Student: One feature of this site catches my eye: a single tryptophan, exposed on a target helix. The target is the putative serine carboxypeptidase CPVL from Multicrustacea, possibly just one domain of it, and the binder is a nanobody. Here are the two sequences.
Target: MNLKGMAIGDGLCDPISMTDYGDFLYQLGLLDQQGRTYFKEQGQLVIKYIQNKEWAKAFKVFDTLLNGDTIGSKSYFYNVTGLSNYYNFLLQEEPKDLNYWEKYINDPKRRKEIHVGNLTFHDGKKVEAYLIEDVMKSVKPWIEEILKANNYKVLIYNGQLDIIIASPLTDNFINGLDFQYSDLLKNATRHIWRVDGEVAGYVREVPNFAQVLIRDAGHMVPYDQPKWAYKMITRFTLGKRII
Starting binder: QVQLQESGGGLVQAGGSLRLSCAASGSIYRINIMGWYRQAPGKEREFVAGISSIGITEYADSVKGRFTISRDNAKNTVYLQMNSLKPEDTAVYYCAVQDMIYIPGLNIFIFTDSYWGQGTQVTVSS

A model of the two together, with the target as the first chain:
């Protein structure tokens, strides 16, 4: 299998630069001033653990703050908002058919090792176990290496409504990327992207990199907006500009 | 291993129509793009039309409104209906399949080089 490109949706690519949930959630009205301050303090603690390479501690603070997935208790976010869905701020709970959709889209007949630069993707539980400890590790140097080599195209996309990987966090990460088109990207026009007359999102593009925000989609963009997600990825894989 | 077989090329007068077919054999991912490219003598290969496994279509500007791409997922077959043919449409037409691998737990699409067919000649006489 010869890799030609990849698209990363709502990914925690550089946790150290992607911790400022407080202002985002405050502006949405999901936090009061006290909650905003607490998120900021916990974000600084996450940064401190990352800088000291204490990955498990960084993850525990992050998970306690927002997810609560692996610690078996309610997160701070749940306790102050009453929302159990951190994938879409318009929804109180996760959609009931999400698990079925994930099983459908996954193709077990084609499960193989997939190599992307230095990373190896495996199917099954082994991948999950490795990724838990690696969640708080940055892949920014790896993405920069791919972009500098200029052999592959990279697309980073985000659902507008995502909480767990909020679009301002992705924006902060992207604005810190160091590659040959970094300055061009910072000055690139943010185009309104339309599909069949409807506003699907917003796009910035340079020769080997695209940033797309998909409107009215949460963390699982292909689940929430399948038409727009597949239009985006189809154009990207064909070497066409998104716009 | 994926193999692609094109058919339906030939000689046609300007203004005429042709229908190309391409059948893929072997294992392809459930999510993929099938498409058509063409190469005229002395020119680079260029994109003509593509269709994803969920029915999203893309066309080159030069063929919009004249060509229609479609697919039969059960047969892994893609079709190109070419209407209002012009002499500049004369080329070898190649079928291609590109796998897209979606990893739901990671929200990642990975895509690869295309598999290519042998090509079929389309000649449009004036």
């Amino acid at each position: 299998m010869n890799l030609k490109g990849m698209a990363i949706g709502d990914g925690l690519c550089d946790p150290i630069s992607m911790t400022d949930y407080g202002d985002f959630l405050y502006q949405l009205g999901l936090l009061d001033q006290q909650g905003r301050t607490y998120f900021k303090e916990q974000g600084q603690l996450v940064i401190k653990y990352i800088q000291n390479k204490e990955w498990a501690k960084a993850f525990k603070v992050f998970d306690t703050l927002l997810n609560g997935d692996t610690i078996g208790s309610k997160s701070y976010f749940y306790n102050v908002t009453g929302l159990s869905n951190y994938y879409n701020f318009l929804l109180q709970e996760e959609p009931k058919d999400l698990n079925y959709w994930e099983k459908y889209i996954n193709d077990p007949k084609r499960r193989k090792e997939i190599h992307v630069g230095n990373l190896t993707f495996h199917d099954g539980k082994k991948v999950e176990a490795y990724l838990i400890e690696d969640v708080m590790k940055s892949v920014k140097p790896w993405i920069e290496e791919i972009l500098k080599a200029n052999n592959y195209k990279v697309l980073i996309y985000n659902g507008q409504l995502d909480i767990i990987i909020a679009s301002p966090l992705t924006d902060n990460f992207i604005n810190g990327l160091d590659f040959q088109y970094s300055d061009l990207l910072k000055n690139a026009t943010r185009h309104i992207w339309r599909v069949d007359g409807e506003v699907a999102g917003y796009v910035r593009e340079v020769p080997n990199f695209a940033q797309v925000l998909i409107r009215d989609a949460g963390h699982m963009v292909p689940y929430d907006q399948p038409k727009w997600a597949y239009k985006m990825i189809t154009r990207f894989t064909l070497g066409k500009r998104i716009i | 291993q994926v193999q692609l077989q094109e058919s339906g090329g030939g000689l046609v007068q300007a203004g005429g129509s042709l229908r190309l077919s391409c059948a893929a054999s072997g294992s392809i991912y459930r999510i993929n793009i099938m498409g058509w490219y063409r190469q005229a003598p002395g020119k680079e290969r260029e994109f003509v039309a593509g269709i994803s496994s969920i029915g999203i279509t893309e066309y080159a500007d030069s063929v919009k409104g004249r060509f229609t791409i479609s697919r039969d997922n059960a047969k892994n077959t893609v079709y190109l209906q070419m209407n209002s043919l012009k002499p500049e449409d004369t080329a070898v037409y190649y079928c291609a399949v590109q796998d897209m691998i979606y990893i739901p737990g990671l929200n990642i699409f990975i895509f690869t080089d295309s598999y290519w067919g042998q090509g079929t000649q389309v000649t449009v006489s004036s």
What faces that tryptophan?

Tutor: The binder's Tyr102, in CDR3, packs against the target's Trp101. Nearby, the same loop runs along a target strand, Lys4 to Gly9, while CDR2 faces a helix carrying Tyr230, Lys231 and Arg235. Numbers simply count along each chain. Keep in mind that every structure and every verdict here is computed from a modelled interface; nothing is measured.

Student: Take a variant with three swaps: leucine in place of Tyr29 in CDR1, and valine in place of Ile103 and aspartate in place of Asn107 in CDR3. How does it fare?

Tutor: Predicted affinity decreases greatly, so the starting design remains the incumbent. There, Tyr29 packs on the target's Arg110, Ile103 on Phe121, and Asn107 hydrogen-bonds with Gly9 and the backbone of His219. The model can't place the variant reliably, so no new contacts can be read, and the three swaps can't be told apart.

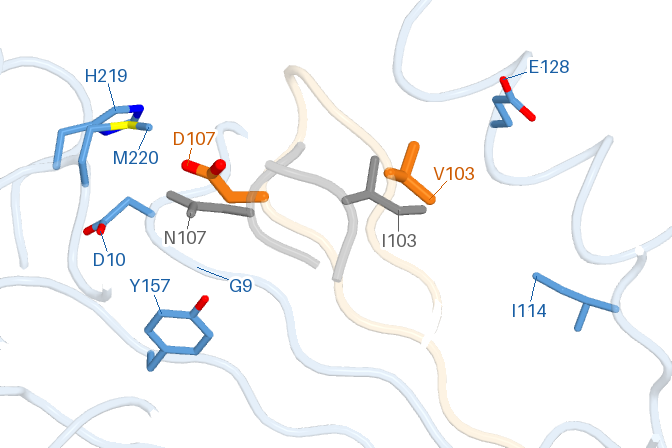
Aspartate in place of Asn107 and valine in place of Ile103 (old side chains gray, new ones orange), near the target's Gly9, Ile114 and His219 (blue). The close-ups each come from a single predicted structure, whose polar contacts are dashed; the text counts only contacts that most of the models share.

Student: What about phenylalanine in place of Tyr29, tyrosine in place of Phe109 and phenylalanine in place of Asp113, the last two in CDR3?

Tutor: A large predicted loss; the incumbent stays. Phe109 sits among the target's Tyr157, Pro222 and Ile233, and Asp113 makes a salt bridge with Lys4. Phenylalanine has no charge to offer that lysine, which may contribute. Again there is no dependable pose, so the blame can't be divided.

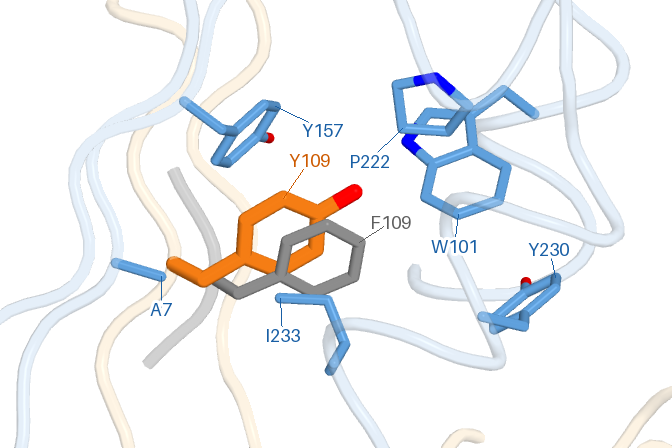
Tyrosine in place of Phe109, near the target's Tyr157, Pro222 and Ile233.

Student: Now a single swap in CDR3: leucine in place of Phe111.

Tutor: This variant is predicted to bind more weakly, and the incumbent holds. Phe111 pairs through its backbone with the target's Lys4 and Gly5, and packs on both as well as on Met6, Phe236 and Thr237. Leu111 keeps Gly5, Phe236 and Thr237 but loses Lys4 and Met6. Probably the smaller side chain, without a ring, covers less. The pose also shifts, costing Arg30 its hydrogen bonds to Tyr104 and Asp107.

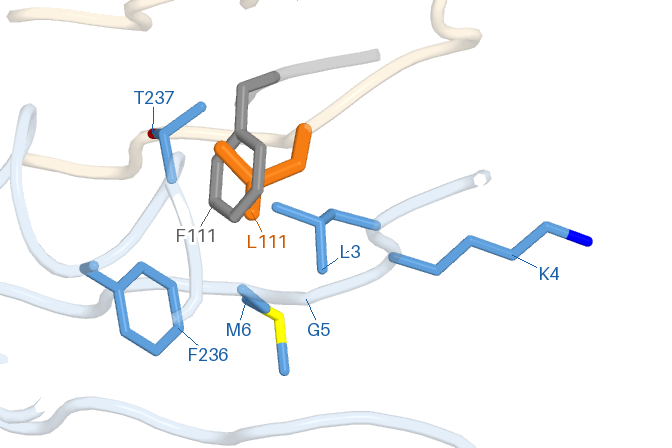
Leucine in place of Phe111, beside the target's Lys4, Gly5, Met6 and Phe236.

Student: And tyrosine in place of Asp113, near the end of CDR3?

Tutor: Predicted affinity is lower, so it isn't carried forward. Asp113 pairs by backbone with the target's Asn2 and forms a salt bridge with Lys4. Tyr113 has neither, only grazing Met1. The likely reason is charge: neutral tyrosine can't replace aspartate's attraction to lysine.

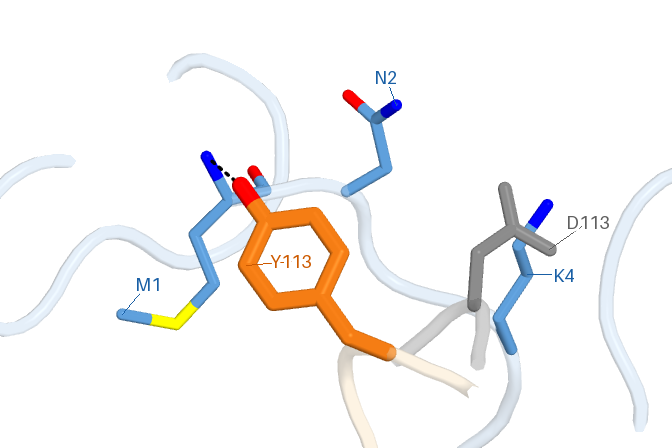
Tyrosine in place of Asp113, near the target's Met1, Asn2 and Lys4.

Student: Back to the tryptophan, then. Leucine in place of Tyr102?

Tutor: It is less likely to bind, by the model, and the incumbent stays. Tyr102 touches the target's Trp101, Ile105 and Pro222; Leu102 keeps only Trp101. I infer that a smaller, non-aromatic side chain fills this corner less well. Arg30's hydrogen bonds to Tyr104 and Asp107 disappear too.

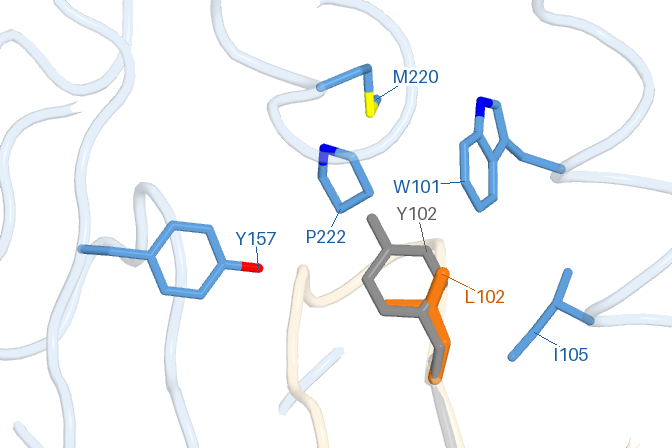
Leucine in place of Tyr102, near the target's Trp101, Ile105 and Pro222.

Student: Glycine in place of Leu106, in the middle of CDR3?

Tutor: Predicted affinity is essentially unchanged, so the incumbent keeps its place. Leu106 packs on the target's Phe121, and glycine, with no side chain, gives that up. Meanwhile Ile103 picks up Gly124 and Glu128. The leucine's contact seems to have been worth little.

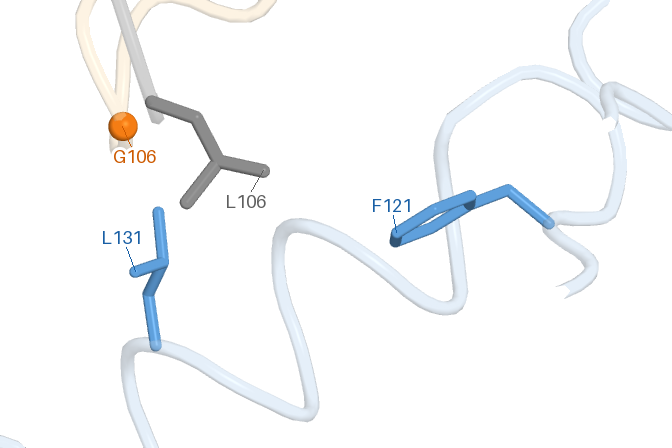
Glycine in place of Leu106, near the target's Phe121 and Leu131.

Student: Over to CDR2: phenylalanine in place of Ile54?

Tutor: A predicted gain, and this variant becomes the new incumbent. Both side chains pack on the target's Tyr230, but an aromatic ring probably offers that tyrosine a broader partner. Around it, Ser52 gains a hydrogen bond to Thr234 and Glu58 packs on Lys240.

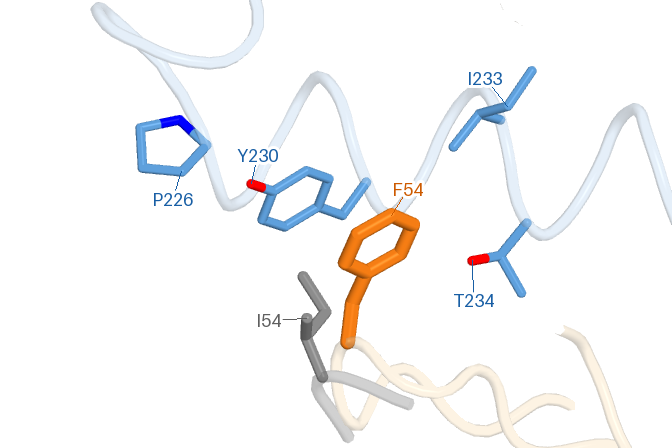
Phenylalanine in place of Ile54, near the target's Tyr230, Ile233 and Thr234.

Student: On that background, try three CDR3 swaps: threonine in place of Tyr102, glutamine in place of Gly105 and leucine in place of Phe111.

Tutor: Predicted affinity falls a long way, and the incumbent stays. Thr102 has no steady contact, where Tyr102 packed on the target's Trp101 and Ile105. Leu111 loses Lys4 again, while Gln105 only brushes Glu102. The pose shifts and Ser52's hydrogen bond to Thr234 goes. Small, polar threonine looks like a poor match for Trp101, though the three effects can't be separated.

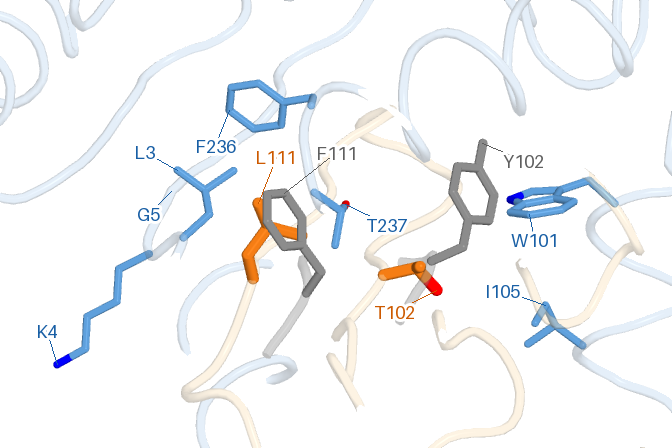
Leucine in place of Phe111 and threonine in place of Tyr102, near the target's Lys4, Trp101, Ile105 and Phe236.

Student: Lysine in place of Ser52 in CDR2, with alanine in place of Pro104 and tyrosine in place of Phe111 in CDR3?

Tutor: This one is predicted to bind far more weakly; nothing changes hands. In the incumbent, Ser52 hydrogen-bonds to the target's Thr234, Pro104 packs on Asn106, and Phe111 lines the strand at Lys4 and Gly5. The variant has no trustworthy pose, so its contacts can't say which swap matters.

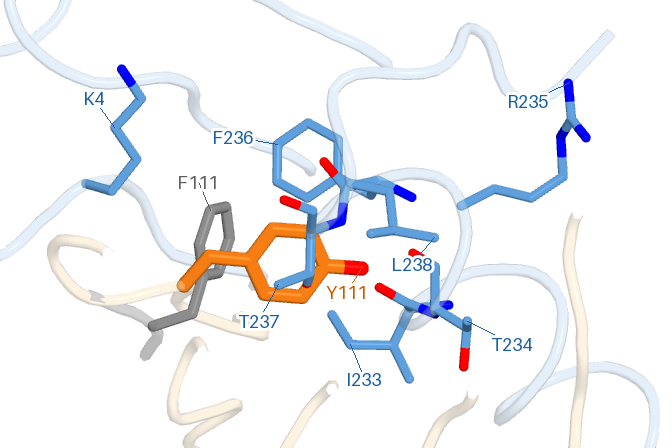
Tyrosine in place of Phe111, laid onto the earlier design's pose, near the target's Lys4, Phe236 and Thr237.

Student: Valine in place of Ser52, leucine in place of Tyr102 and phenylalanine in place of Asp113?

Tutor: Another large predicted loss, leaving the incumbent in place. At stake are Ser52's hydrogen bond to the target's Thr234, Tyr102's packing on Trp101 and Ile105, and Asp113's salt bridge with Lys4. Valine can't make the first with its side chain, nor phenylalanine the last, which may be part of it. With no reliable pose, the shares stay unknown.

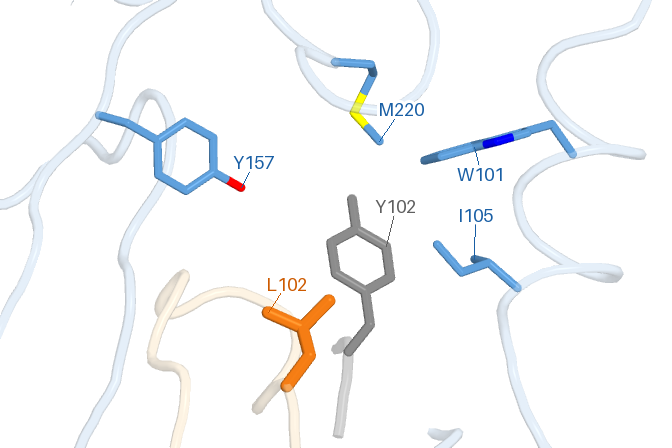
Leucine in place of Tyr102, laid onto the earlier design's pose, near the target's Trp101 and Ile105.

Student: Isoleucine in place of Tyr29, tryptophan in place of Ser52 and histidine in place of Ile101, which is in CDR3?

Tutor: Predicted affinity drops sharply, and the incumbent stands. Tyr29 packed on the target's Met1 and Arg110; Ile29 finds no steady partner. Trp52 trades the hydrogen bond to Thr234 for packing on Pro222, Tyr230 and Ile233. His101 keeps Met1 and Ile114 but loses Asp123. Bulky Trp52 may help push the pose, which shifts, but no single swap can be blamed.

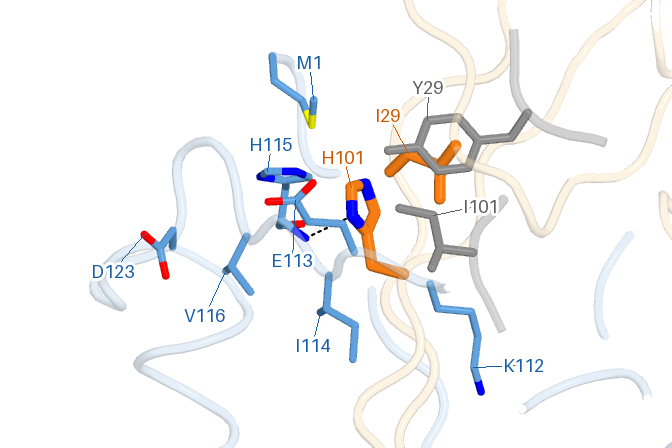
Histidine in place of Ile101 and isoleucine in place of Tyr29, near the target's Met1, Glu113, Ile114 and Asp123.

Student: What if leucine in place of Tyr102 is tried alone on this incumbent, with Phe54 present?

Tutor: Predicted affinity is lower here too, so Tyr102 stays. The tyrosine packs on the target's Trp101 and Ile105; Leu102 merely grazes Ile114. As before, losing the aromatic ring is the likeliest reason. Arg30 also ends up near the target's Arg110, an unhelpful pairing of like charges.

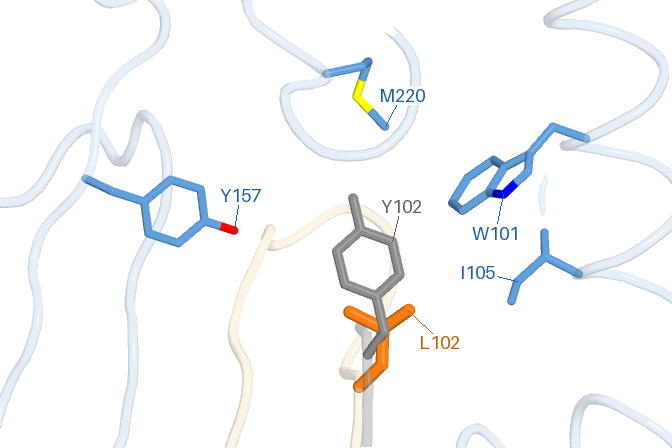
Leucine in place of Tyr102 in the design carrying Phe54, near the target's Trp101 and Ile105.

Student: Leucine in place of Ile110, late in CDR3?

Tutor: It is more likely to bind, by the model, and becomes the incumbent. Ile110 packs on the target's Leu3 and Phe121; Leu110 packs on Met6 and Leu119 instead. Both residues are greasy and equal in size, so the contacts don't really explain the gain. Perhaps leucine's different shape suits this pocket.

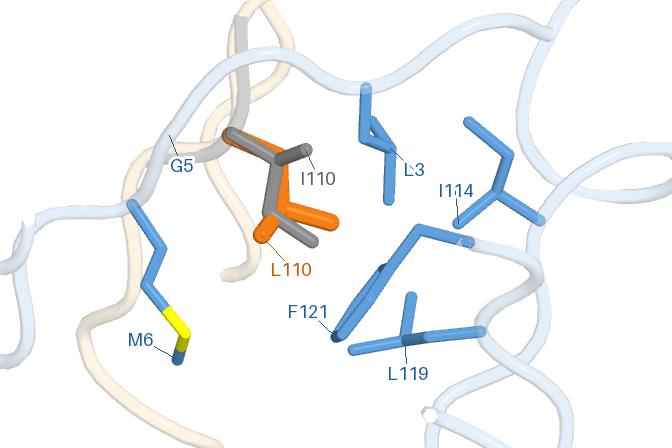
Leucine in place of Ile110, near the target's Leu3, Met6, Leu119 and Phe121.

Student: Glutamine in place of Glu58, in CDR2?

Tutor: A large predicted loss from one swap, so the incumbent remains. Glu58 forms salt bridges with the target's Lys231 and Arg235, and packs on Leu238 and Lys240. Glutamine is about the same size but neutral, so lost charge is the probable cause. No dependable pose exists to show where Gln58 goes.

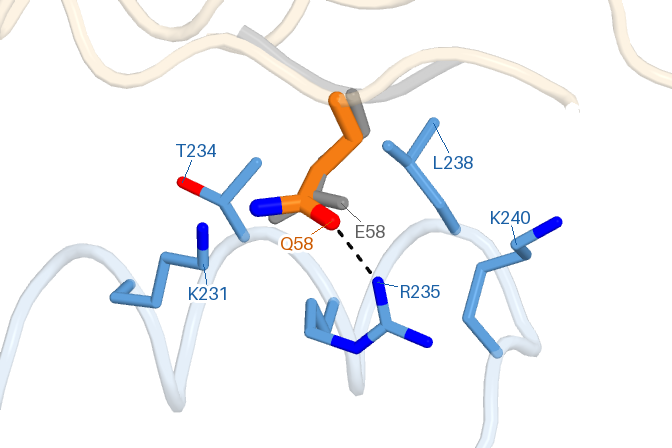
Glutamine in place of Glu58, near the target's Lys231, Arg235 and Lys240.

Student: Three in CDR3: isoleucine in place of Met100, phenylalanine in place of Ile103 and glycine in place of Asn107?

Tutor: The trio is predicted to bind more tightly and becomes the incumbent. Ile100 keeps the target's Thr237 but drops Ile233. Phe103 moves from Leu119 to Ile114. Gly107 retains backbone hydrogen bonds to Gly9 and Tyr157, while Asn107's side-chain bonds vanish. The pose shifts, and Pro104 now packs on Ile105. The larger Phe103 may help, but nothing isolates its share.

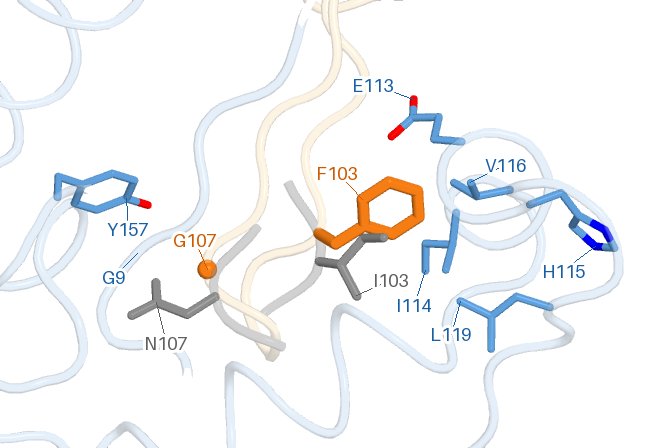
Glycine in place of Asn107 and phenylalanine in place of Ile103, near the target's Gly9, Ile114, Leu119 and Tyr157.

Student: And tyrosine in place of Phe111, this time alone?

Tutor: Predicted affinity is about level, so the incumbent is kept. Tyr111 repeats Phe111's listed contacts: backbone pairing with the target's Lys4 and Gly5, and packing on both, Phe236 and Thr237. Since the ring is retained, the added hydroxyl seems to matter little.

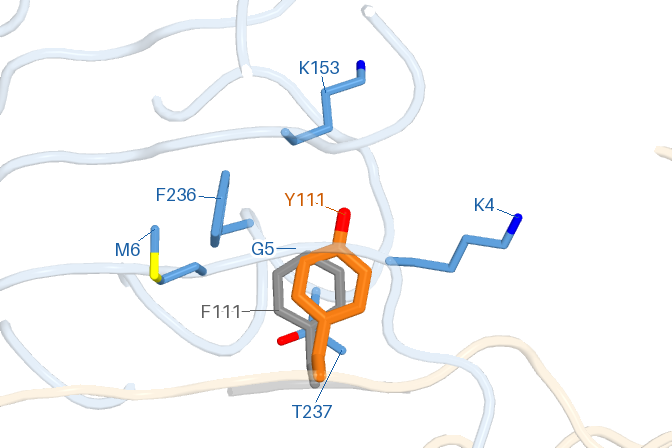
Tyrosine in place of Phe111, near the target's Lys4, Gly5, Phe236 and Thr237.

Student: So which design finishes best?

Tutor: The one with Phe54, Ile100, Phe103, Gly107 and Leu110. Its predicted affinity is far higher than the starting design's.
Final binder: QVQLQESGGGLVQAGGSLRLSCAASGSIYRINIMGWYRQAPGKEREFVAGISSFGITEYADSVKGRFTISRDNAKNTVYLQMNSLKPEDTAVYYCAVQDIIYFPGLGIFLFTDSYWGQGTQVTVSS

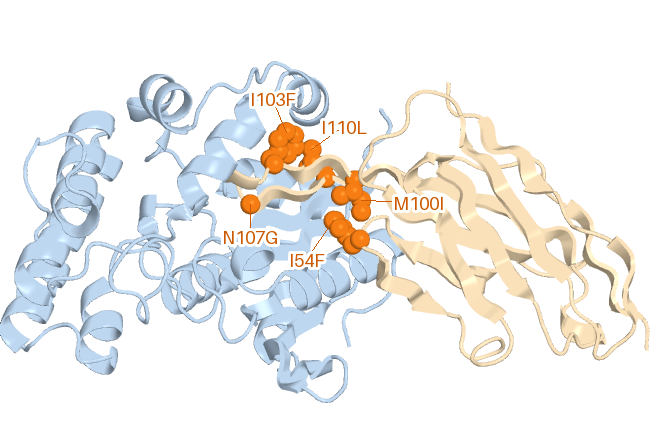
The whole final complex, with the target pale blue, the binder pale orange, and the side chains that differ from the start shown as orange spheres.

Student: What, then, does this target want from a binder?

Tutor: The predictions favor negative charge facing its basic residues. Keep glutamate at 58 for Lys231 and Arg235; even neutral glutamine is costly. Keep aspartate at 113 for Lys4: tyrosine alone does worse, and phenylalanine appears only in failing combinations.

They also favor aromatic rings at certain places. Position 111, along the Lys4–Gly5 strand, accepts phenylalanine or tyrosine but not leucine. Position 102, by Trp101, Ile105 and Pro222, prefers tyrosine to leucine. At 54, phenylalanine beats isoleucine against Tyr230. Leucine is favored at 110, while 106 tolerates even glycine.

Hold other lessons loosely. Isoleucine at 100, phenylalanine at 103 and glycine at 107 are supported only as a set. Replacements for Tyr29 and Ser52 always fail in company, so keeping both is cautious rather than proven. Above all, avoid neutralizing the acidic contacts or trimming the rings at 102 and 111.